Interviewer: How does a binder hold a surface made largely of strands, where backbone groups need hydrogen bonds and greasy side chains lie among charged ones? That is the problem posed by this site on the molybdenum-pterin binding protein mopB, from Alphaproteobacteria.

The target sequence is: MTAPNEEASIGMLQSLQETATMRLSARNQIQGRIVEVRPGATTTHVKIEIADGVVLTASITNEASEELGLKIGDTATAVIKASDVMVGV

The starting minibinder, 88 residues long, is: SELEMVYTVQIIPLSETKDSRTLLLELPYGIIVYVRISKKGLYYKSKDPDLTVRRDKNGNLVVRKRFPEDKDPNDPDAVYMTFTIPIQ

Modelled complex:
Amino acid sequence: MTAPNEEASIGMLQSLQETATMRLSARNQIQGRIVEVRPGATTTHVKIEIADGVVLTASITNEASEELGLKIGDTATAVIKASDVMVGV
Amino acid sequence: SELEMVYTVQIIPLSETKDSRTLLLELPYGIIVYVRISKKGLYYKSKDPDLTVRRDKNGNLVVRKRFPEDKDPNDPDAVYMTFTIPIQ
């Protein structure tokens, strides 16, 4: 009836999968579809179509593009700091 | 509008005693975080110097890290990722 030593039970814990959520602090987050991925020497240019005929161009590091697995046809979110949006009239 | 992204993440228990739990978290963007929870509170370790970990009122782990493509730590408008990870 005596349970095993506490130390003996430590190493057999199972890995778990959990559902996590993530939020970005940027004020402008615009979902679209990737229509171009163009790697350069150190940066990758990614074009995201956010509406018919409306395309945003991003320049990210090659490392970021690889880590995110960016491919044409994928859904992606354009993340834009409020301070980077200029207003012209 | 603000988006909340949903991920399946791996939680790898490294040890568990009556008094402490030690977890390895594998999060998106190549983030790996070692977390120990005990009577003394929360201890965490990561290769990322701009990463912090706390617990919220529901017992979730909350991991905050500057967005990888945001390279200027002195920008007052810097973009952060905040992950909320339930743990058992």

Designer: Every structure and outcome here is a computed prediction, untested by experiment. The binder's first strand pairs with the backbone of target L16, E18, A20 and M22, and its seventh with target T21, R23 and S25. Acidic binder loops reach target T61, K81 and S83. Each design is compared with the parent sequence, meaning the best one so far.

Interviewer: What happens with Y29G/I85Q?

Designer: It is strongly disfavored by the calculation. In the parent, loop residue Y29 rests against target L68, while I85, on the seventh strand, grazes target A20. The swaps remove a ring and make a greasy side chain polar. Lost hydrophobic packing is a plausible cause, but the design has no reliable bound structure to inspect.

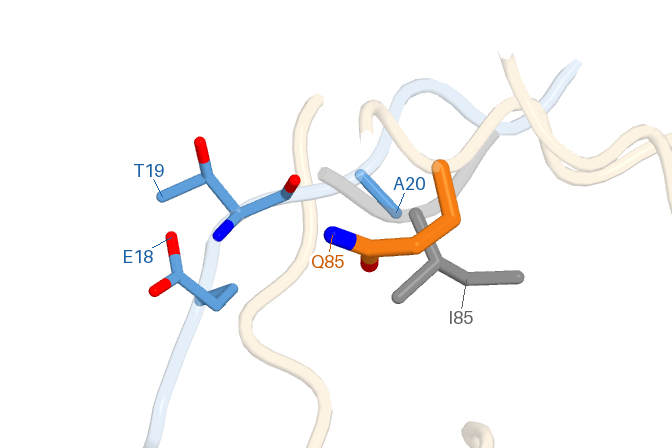
I85Q beside target E18, T19 and A20, with the old side chain gray, the new one orange and target residues blue. In every panel, a dashed line is a polar contact in that particular model; the text follows the consensus of the predictions, so the two can differ.

Interviewer: And V9A/P86M?

Designer: The calculation strongly disfavors it. V9, on the first strand, packs against target E18 and A20, and loop residue P86 against target E18 and T19. Alanine covers less surface and methionine lacks proline's rigidity, so either could be why the binder is no longer placed with confidence.

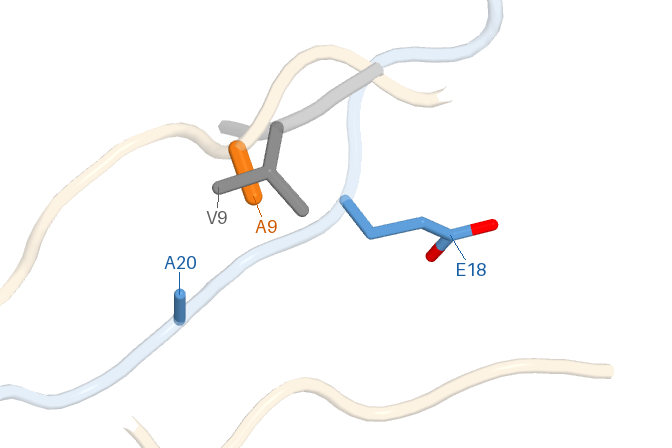
V9A with target E18 and A20.

Interviewer: How does T8I/V79E/P86N fare?

Designer: It is heavily disfavored, with no dependable pose. Binder V79 normally sits in a loop against target L24, A26 and K81. Despite the lysine, that partly nonpolar spot may suit a carboxylate poorly. The other swaps alter residues touching the target too, T8 at target Q17 and P86 at target E18 and T19, so the cause stays open.

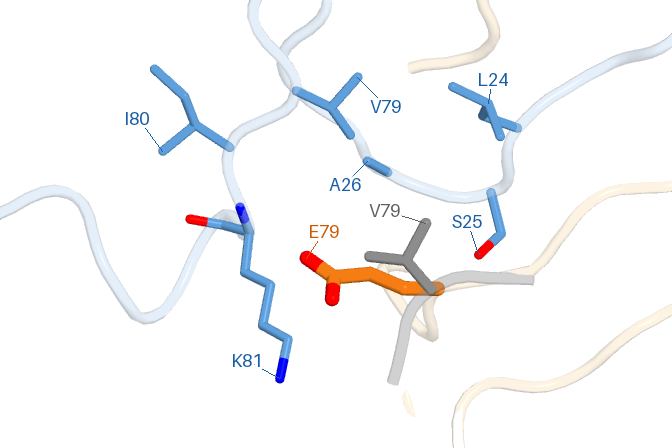
Binder V79E, laid onto the parent's pose, with target L24, S25, A26 and K81.

Interviewer: What about E2P/Y7H/T82E?

Designer: This design is also strongly disfavored. In the parent, E2 only skims the target, Y7 lays its ring on target M22, and T82 pairs with the backbone of target R23. No clear complex emerges afterward. Histidine may cover methionine less well, and glutamate generally supports a strand less well than threonine.

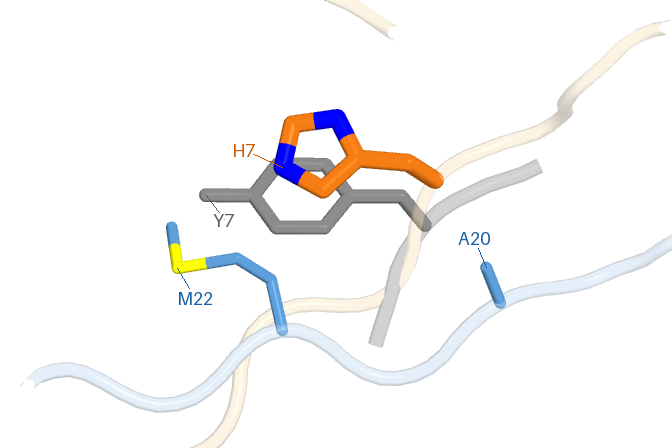
Y7H near target A20 and M22.

Interviewer: What comes of L3P/E4I/M5F?

Designer: The calculation strongly favors it, and it becomes the parent sequence. F5, on the first strand, keeps methionine's backbone bond to target M22 and its packing with target M22 and T77, and also reaches target L24. In the preceding loop, I4 gives up a salt bridge to target R23 but still lies against target T21 and R23. P3 keeps target Q29 and loses target T77. The ring plausibly fills a hydrophobic patch better while proline stiffens the loop, though no swap can take sole credit.

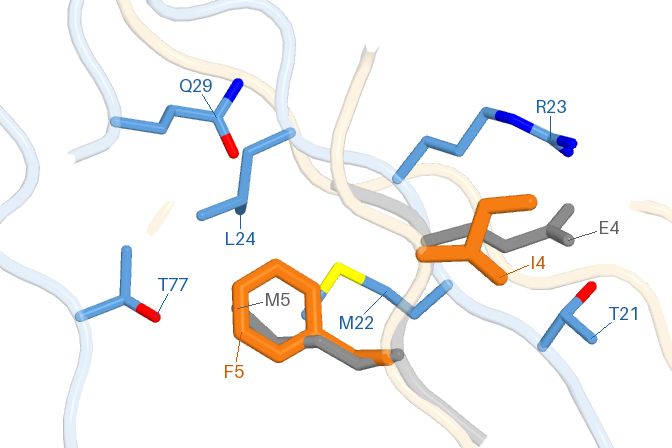
M5F and E4I with target T21, M22, R23, L24, Q29 and T77.

Interviewer: On that new parent, what does P3V/E69R do?

Designer: It is disfavored by a wide margin. P3 touches target Q29 in the parent, and loop residue E69 hydrogen-bonds to target T61 and rests on target A64. Valine loosens the backbone, while arginine reverses a charge and adds length. The design's placement is too uncertain to tell which matters.

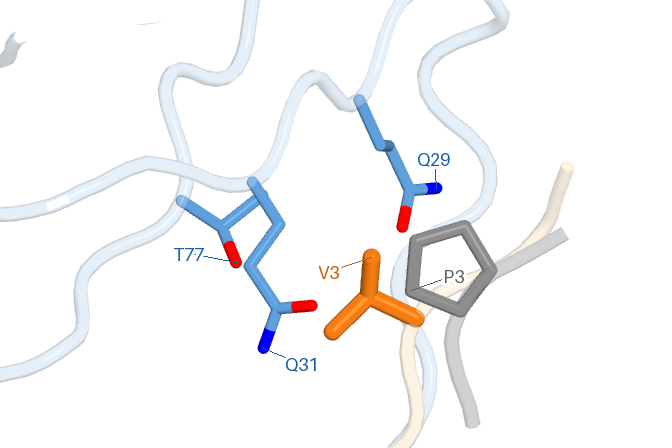
P3V alongside target Q29, Q31 and T77.

Interviewer: And E2D/Y7W/A78V?

Designer: The calculation disfavors it. W7 keeps the backbone bond to target A20, but its larger ring meets target L68 instead of target M22. Y29 loses target L68 and bonds to target E67, which suggests that tryptophan displaces it. E69 also loses its contacts, D2 lacks glutamate's packing on target R23, and V78 only brushes target S25.

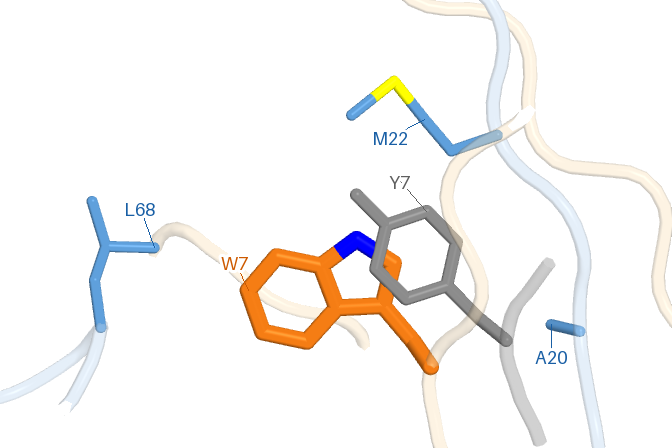
Y7W with target A20, M22 and L68.

Interviewer: Where does I11M/D77A land?

Designer: It comes out disfavored. On the first strand, M11 reproduces isoleucine's backbone bond to target L16 and its packing on target E18. The clearer change is in the loop: D77 hydrogen-bonds to the backbone of target A82 and S83 and to that serine's side chain. Alanine's methyl cannot accept those bonds, which probably contributes.

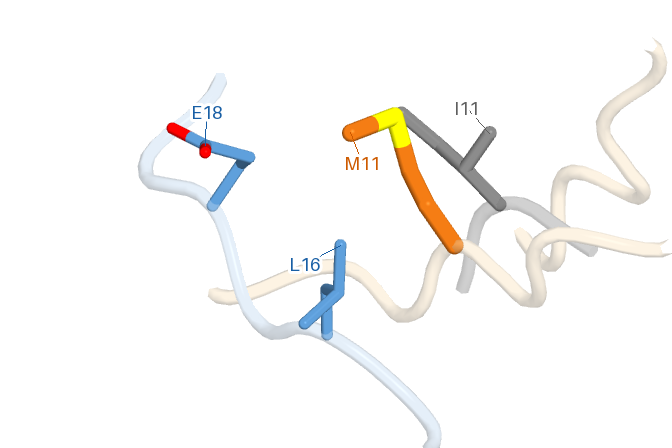
I11M next to target L16 and E18.

Interviewer: What is the result for V79A/Q88S?

Designer: It is strongly disfavored by the calculation, which finds no convincing pose. Terminal Q88 has no steady contact to lose, so suspicion falls on binder V79. Alanine may be too small to span target L24, A26 and K81 as valine does.

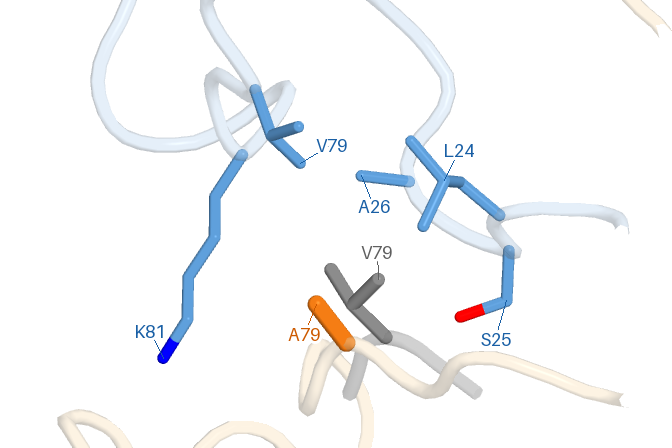
Binder V79A among target L24, S25, A26 and K81.

Interviewer: How about V6I/I11F/M81F?

Designer: That combination is heavily disfavored. In the parent, V6 grazes target T19 and A20, I11 leans on target E18, and M81, on the seventh strand, fits against target M22 and L24. All three swaps add bulk, and a rigid ring might not fit where methionine bends. Without a trustworthy complex, crowding remains a guess.

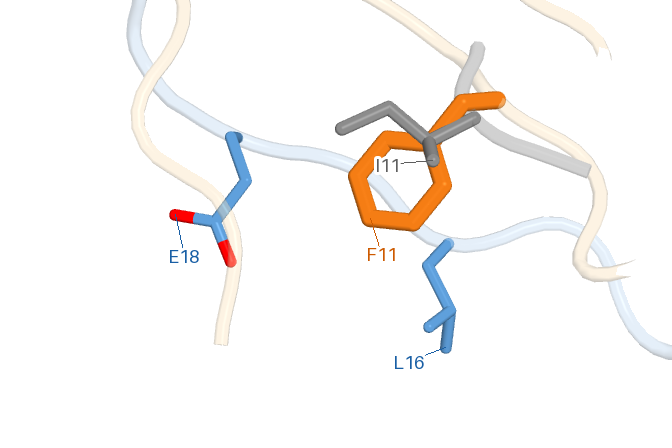
I11F beside target L16 and E18.

Interviewer: And Y7R/D70E?

Designer: The calculation strongly disfavors the pair and leaves the binding mode unresolved. Arginine puts a charge where Y7 covers the nonpolar target M22. Loop residue D70 forms a salt bridge with target K81, and glutamate keeps the charge but changes its reach. The arginine is the more drastic change chemically, though its effect is not isolated.

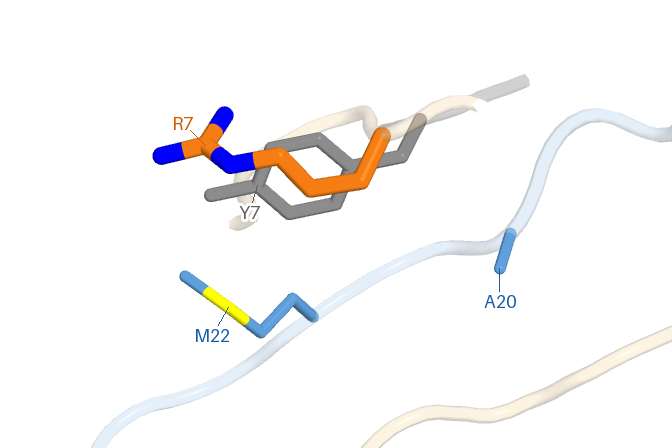
Y7R with target A20 and M22.

Interviewer: What does Y7V/F67D give?

Designer: A strongly disfavored design. V7 still pairs with the backbone of target A20 and now packs against it, but no longer reaches target M22. In the loop, F67 covers target L24, whereas D67 makes no lasting contact. Uncovering those two hydrophobic residues seems to outweigh new contacts elsewhere with target A20 and S25.

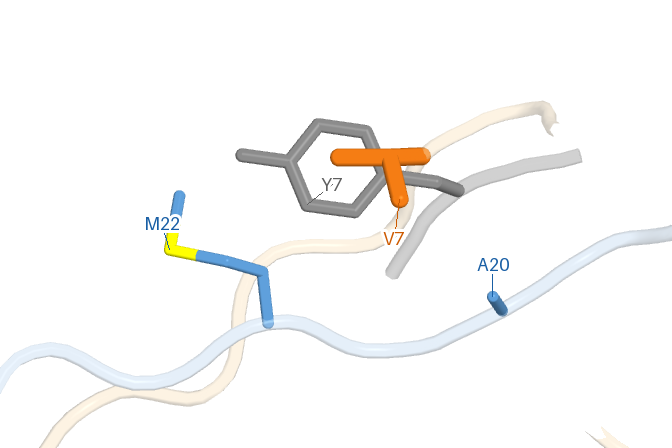
Y7V near target A20 and M22.

Interviewer: How does V9Y/F83S compare?

Designer: It is disfavored by a large margin, and no pose is credible. Tyrosine may be too bulky for valine's place against target E18 and A20. On the seventh strand, serine removes the ring that F83 sets against target M22. Either could undermine the paired strands.

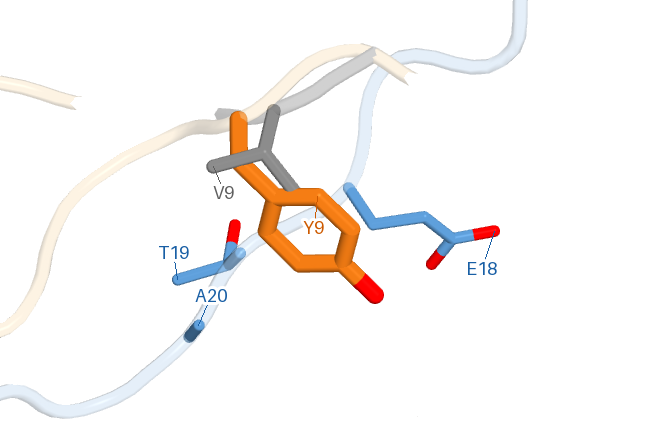
V9Y alongside target E18, T19 and A20.

Interviewer: What about P3L/F5M/T8N?

Designer: It is disfavored by the calculation. Two swaps restore starting residues: L3 still touches target Q29, while M5 keeps target M22 and T77 but loses target L24. That fits the idea that phenylalanine's extra coverage helps. However, N8 also loses threonine's packing on target Q17, so the comparison isn't clean.

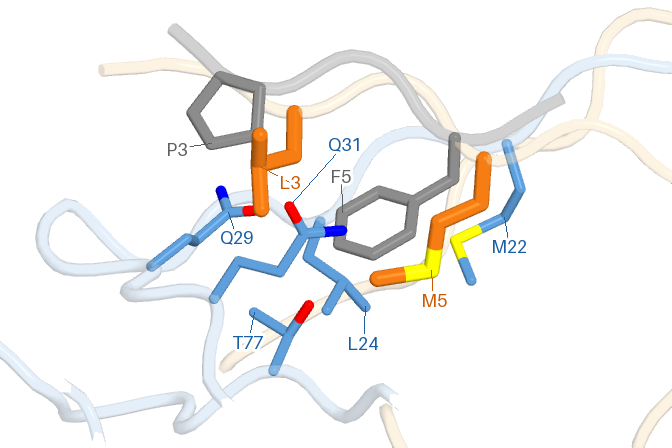
F5M and P3L with target M22, L24, Q29, Q31 and T77.

Interviewer: And T82E/F83E?

Designer: The calculation heavily disfavors it. In the parent, T82 pairs with the backbone of target R23 and F83 covers target M22. An acid near arginine might look attractive, but no reliable complex results. Adjacent glutamates may destabilize the strand, and burying one against methionine would probably be costly.

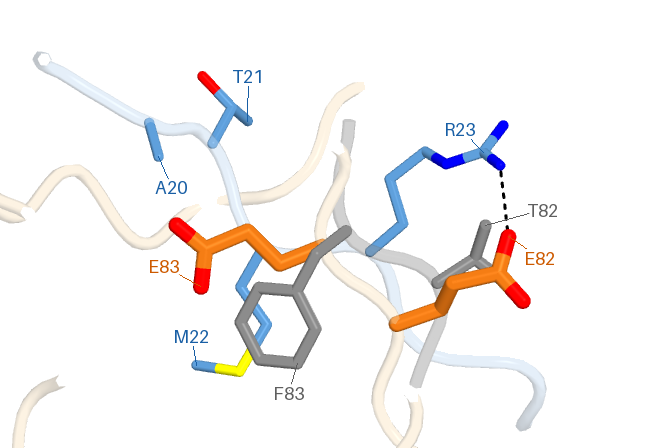
T82E and F83E beside target A20, T21, M22 and R23.

Interviewer: How does F5Y/E69N turn out?

Designer: This one is disfavored. Y5 keeps phenylalanine's contacts and adds a hydrogen bond to target Q29, while N69 loses target T61 and A64. Although Y29 and G30 gain contacts, F67 and binder V79 come away from target L24, and D70 loses its salt bridge. Those loop losses may outweigh the added bonds.

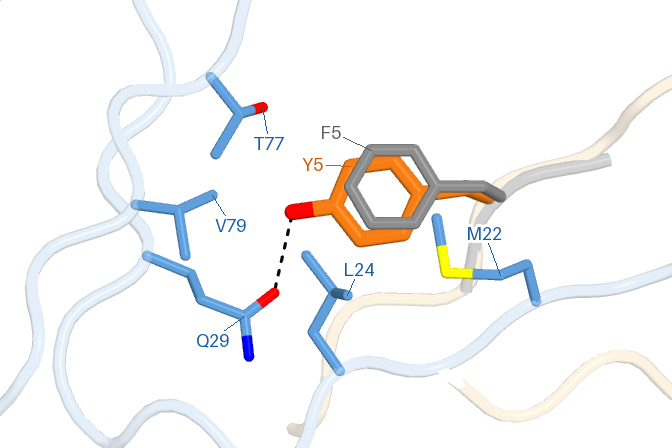
F5Y among target M22, L24, Q29 and T77.

Interviewer: What happens with D70N/D77E/F83W?

Designer: The calculation disfavors it. Neutral N70 loses the salt bridge to target K81. E77 still touches target S83 but lacks aspartate's hydrogen bonds, suggesting that length matters as well as charge. W83 keeps target M22 and adds target A20, while F67 and E69 lose their contacts. Extra packing apparently fails to repay the losses in the loops.

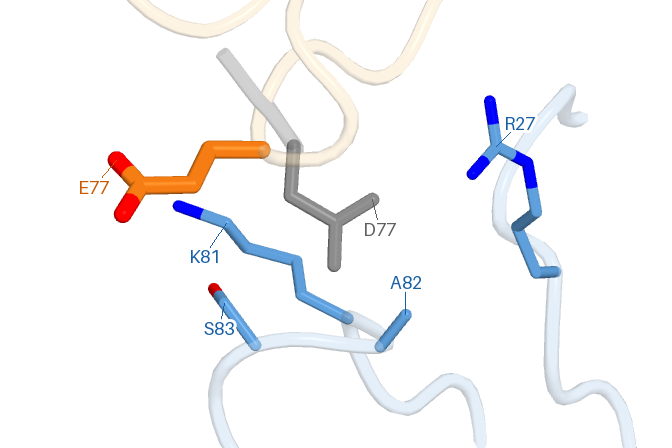
D77E with target R27, K81, A82 and S83.

Interviewer: And E69Q/Y80W?

Designer: It is favored by the calculation, and both swaps are kept. W80, on the seventh strand, retains tyrosine's backbone bonds to target S25, and A78 gains a backbone bond to that serine. Q69 loses the hydrogen bond to target T61 and only skims target I60, A64 and L68. The loop may settle better, but the contacts do not clearly explain the gain.

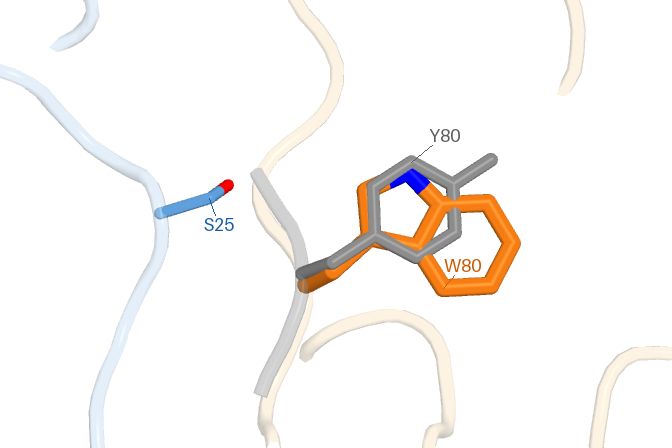
Y80W next to target S25.

Interviewer: Which design is best overall?

Designer: That one, which carries L3P/E4I/M5F/E69Q/Y80W. The calculation strongly favors it over the start, and its interface is predicted with confidence.

Its sequence is: SEPIFVYTVQIIPLSETKDSRTLLLELPYGIIVYVRISKKGLYYKSKDPDLTVRRDKNGNLVVRKRFPQDKDPNDPDAVWMTFTIPIQ

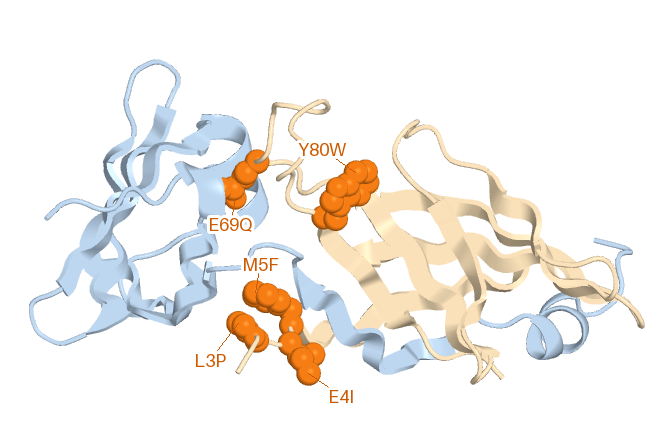
The whole final complex, with the target pale blue, the binder pale orange and side chains that differ from the start as orange spheres.

Interviewer: So what does this target want from a binder?

Designer: The predictions favor two binder strands paired with the target's backbone, with hydrophobic cover over target M22 and L24. That cover comes from aromatic F5, Y7, F67 and F83, flexible M81 and compact V79, while V9 and I11 continue the packing along the first strand. In the loops, they favor short acids: D70 and D75 at target K81, and D77 at target A82 and S83. Neutral residues can replace the acids at binder positions 4 and 69, and tryptophan fits at 80.

Because the swaps come in groups, each preference is an inference. Still, the predictions argue against putting charge into the hydrophobic cover, resizing binder Y7, V9 or V79, or replacing D70 or D77. They favor added packing that leaves the existing cover and loop contacts with target K81 and S83 in place.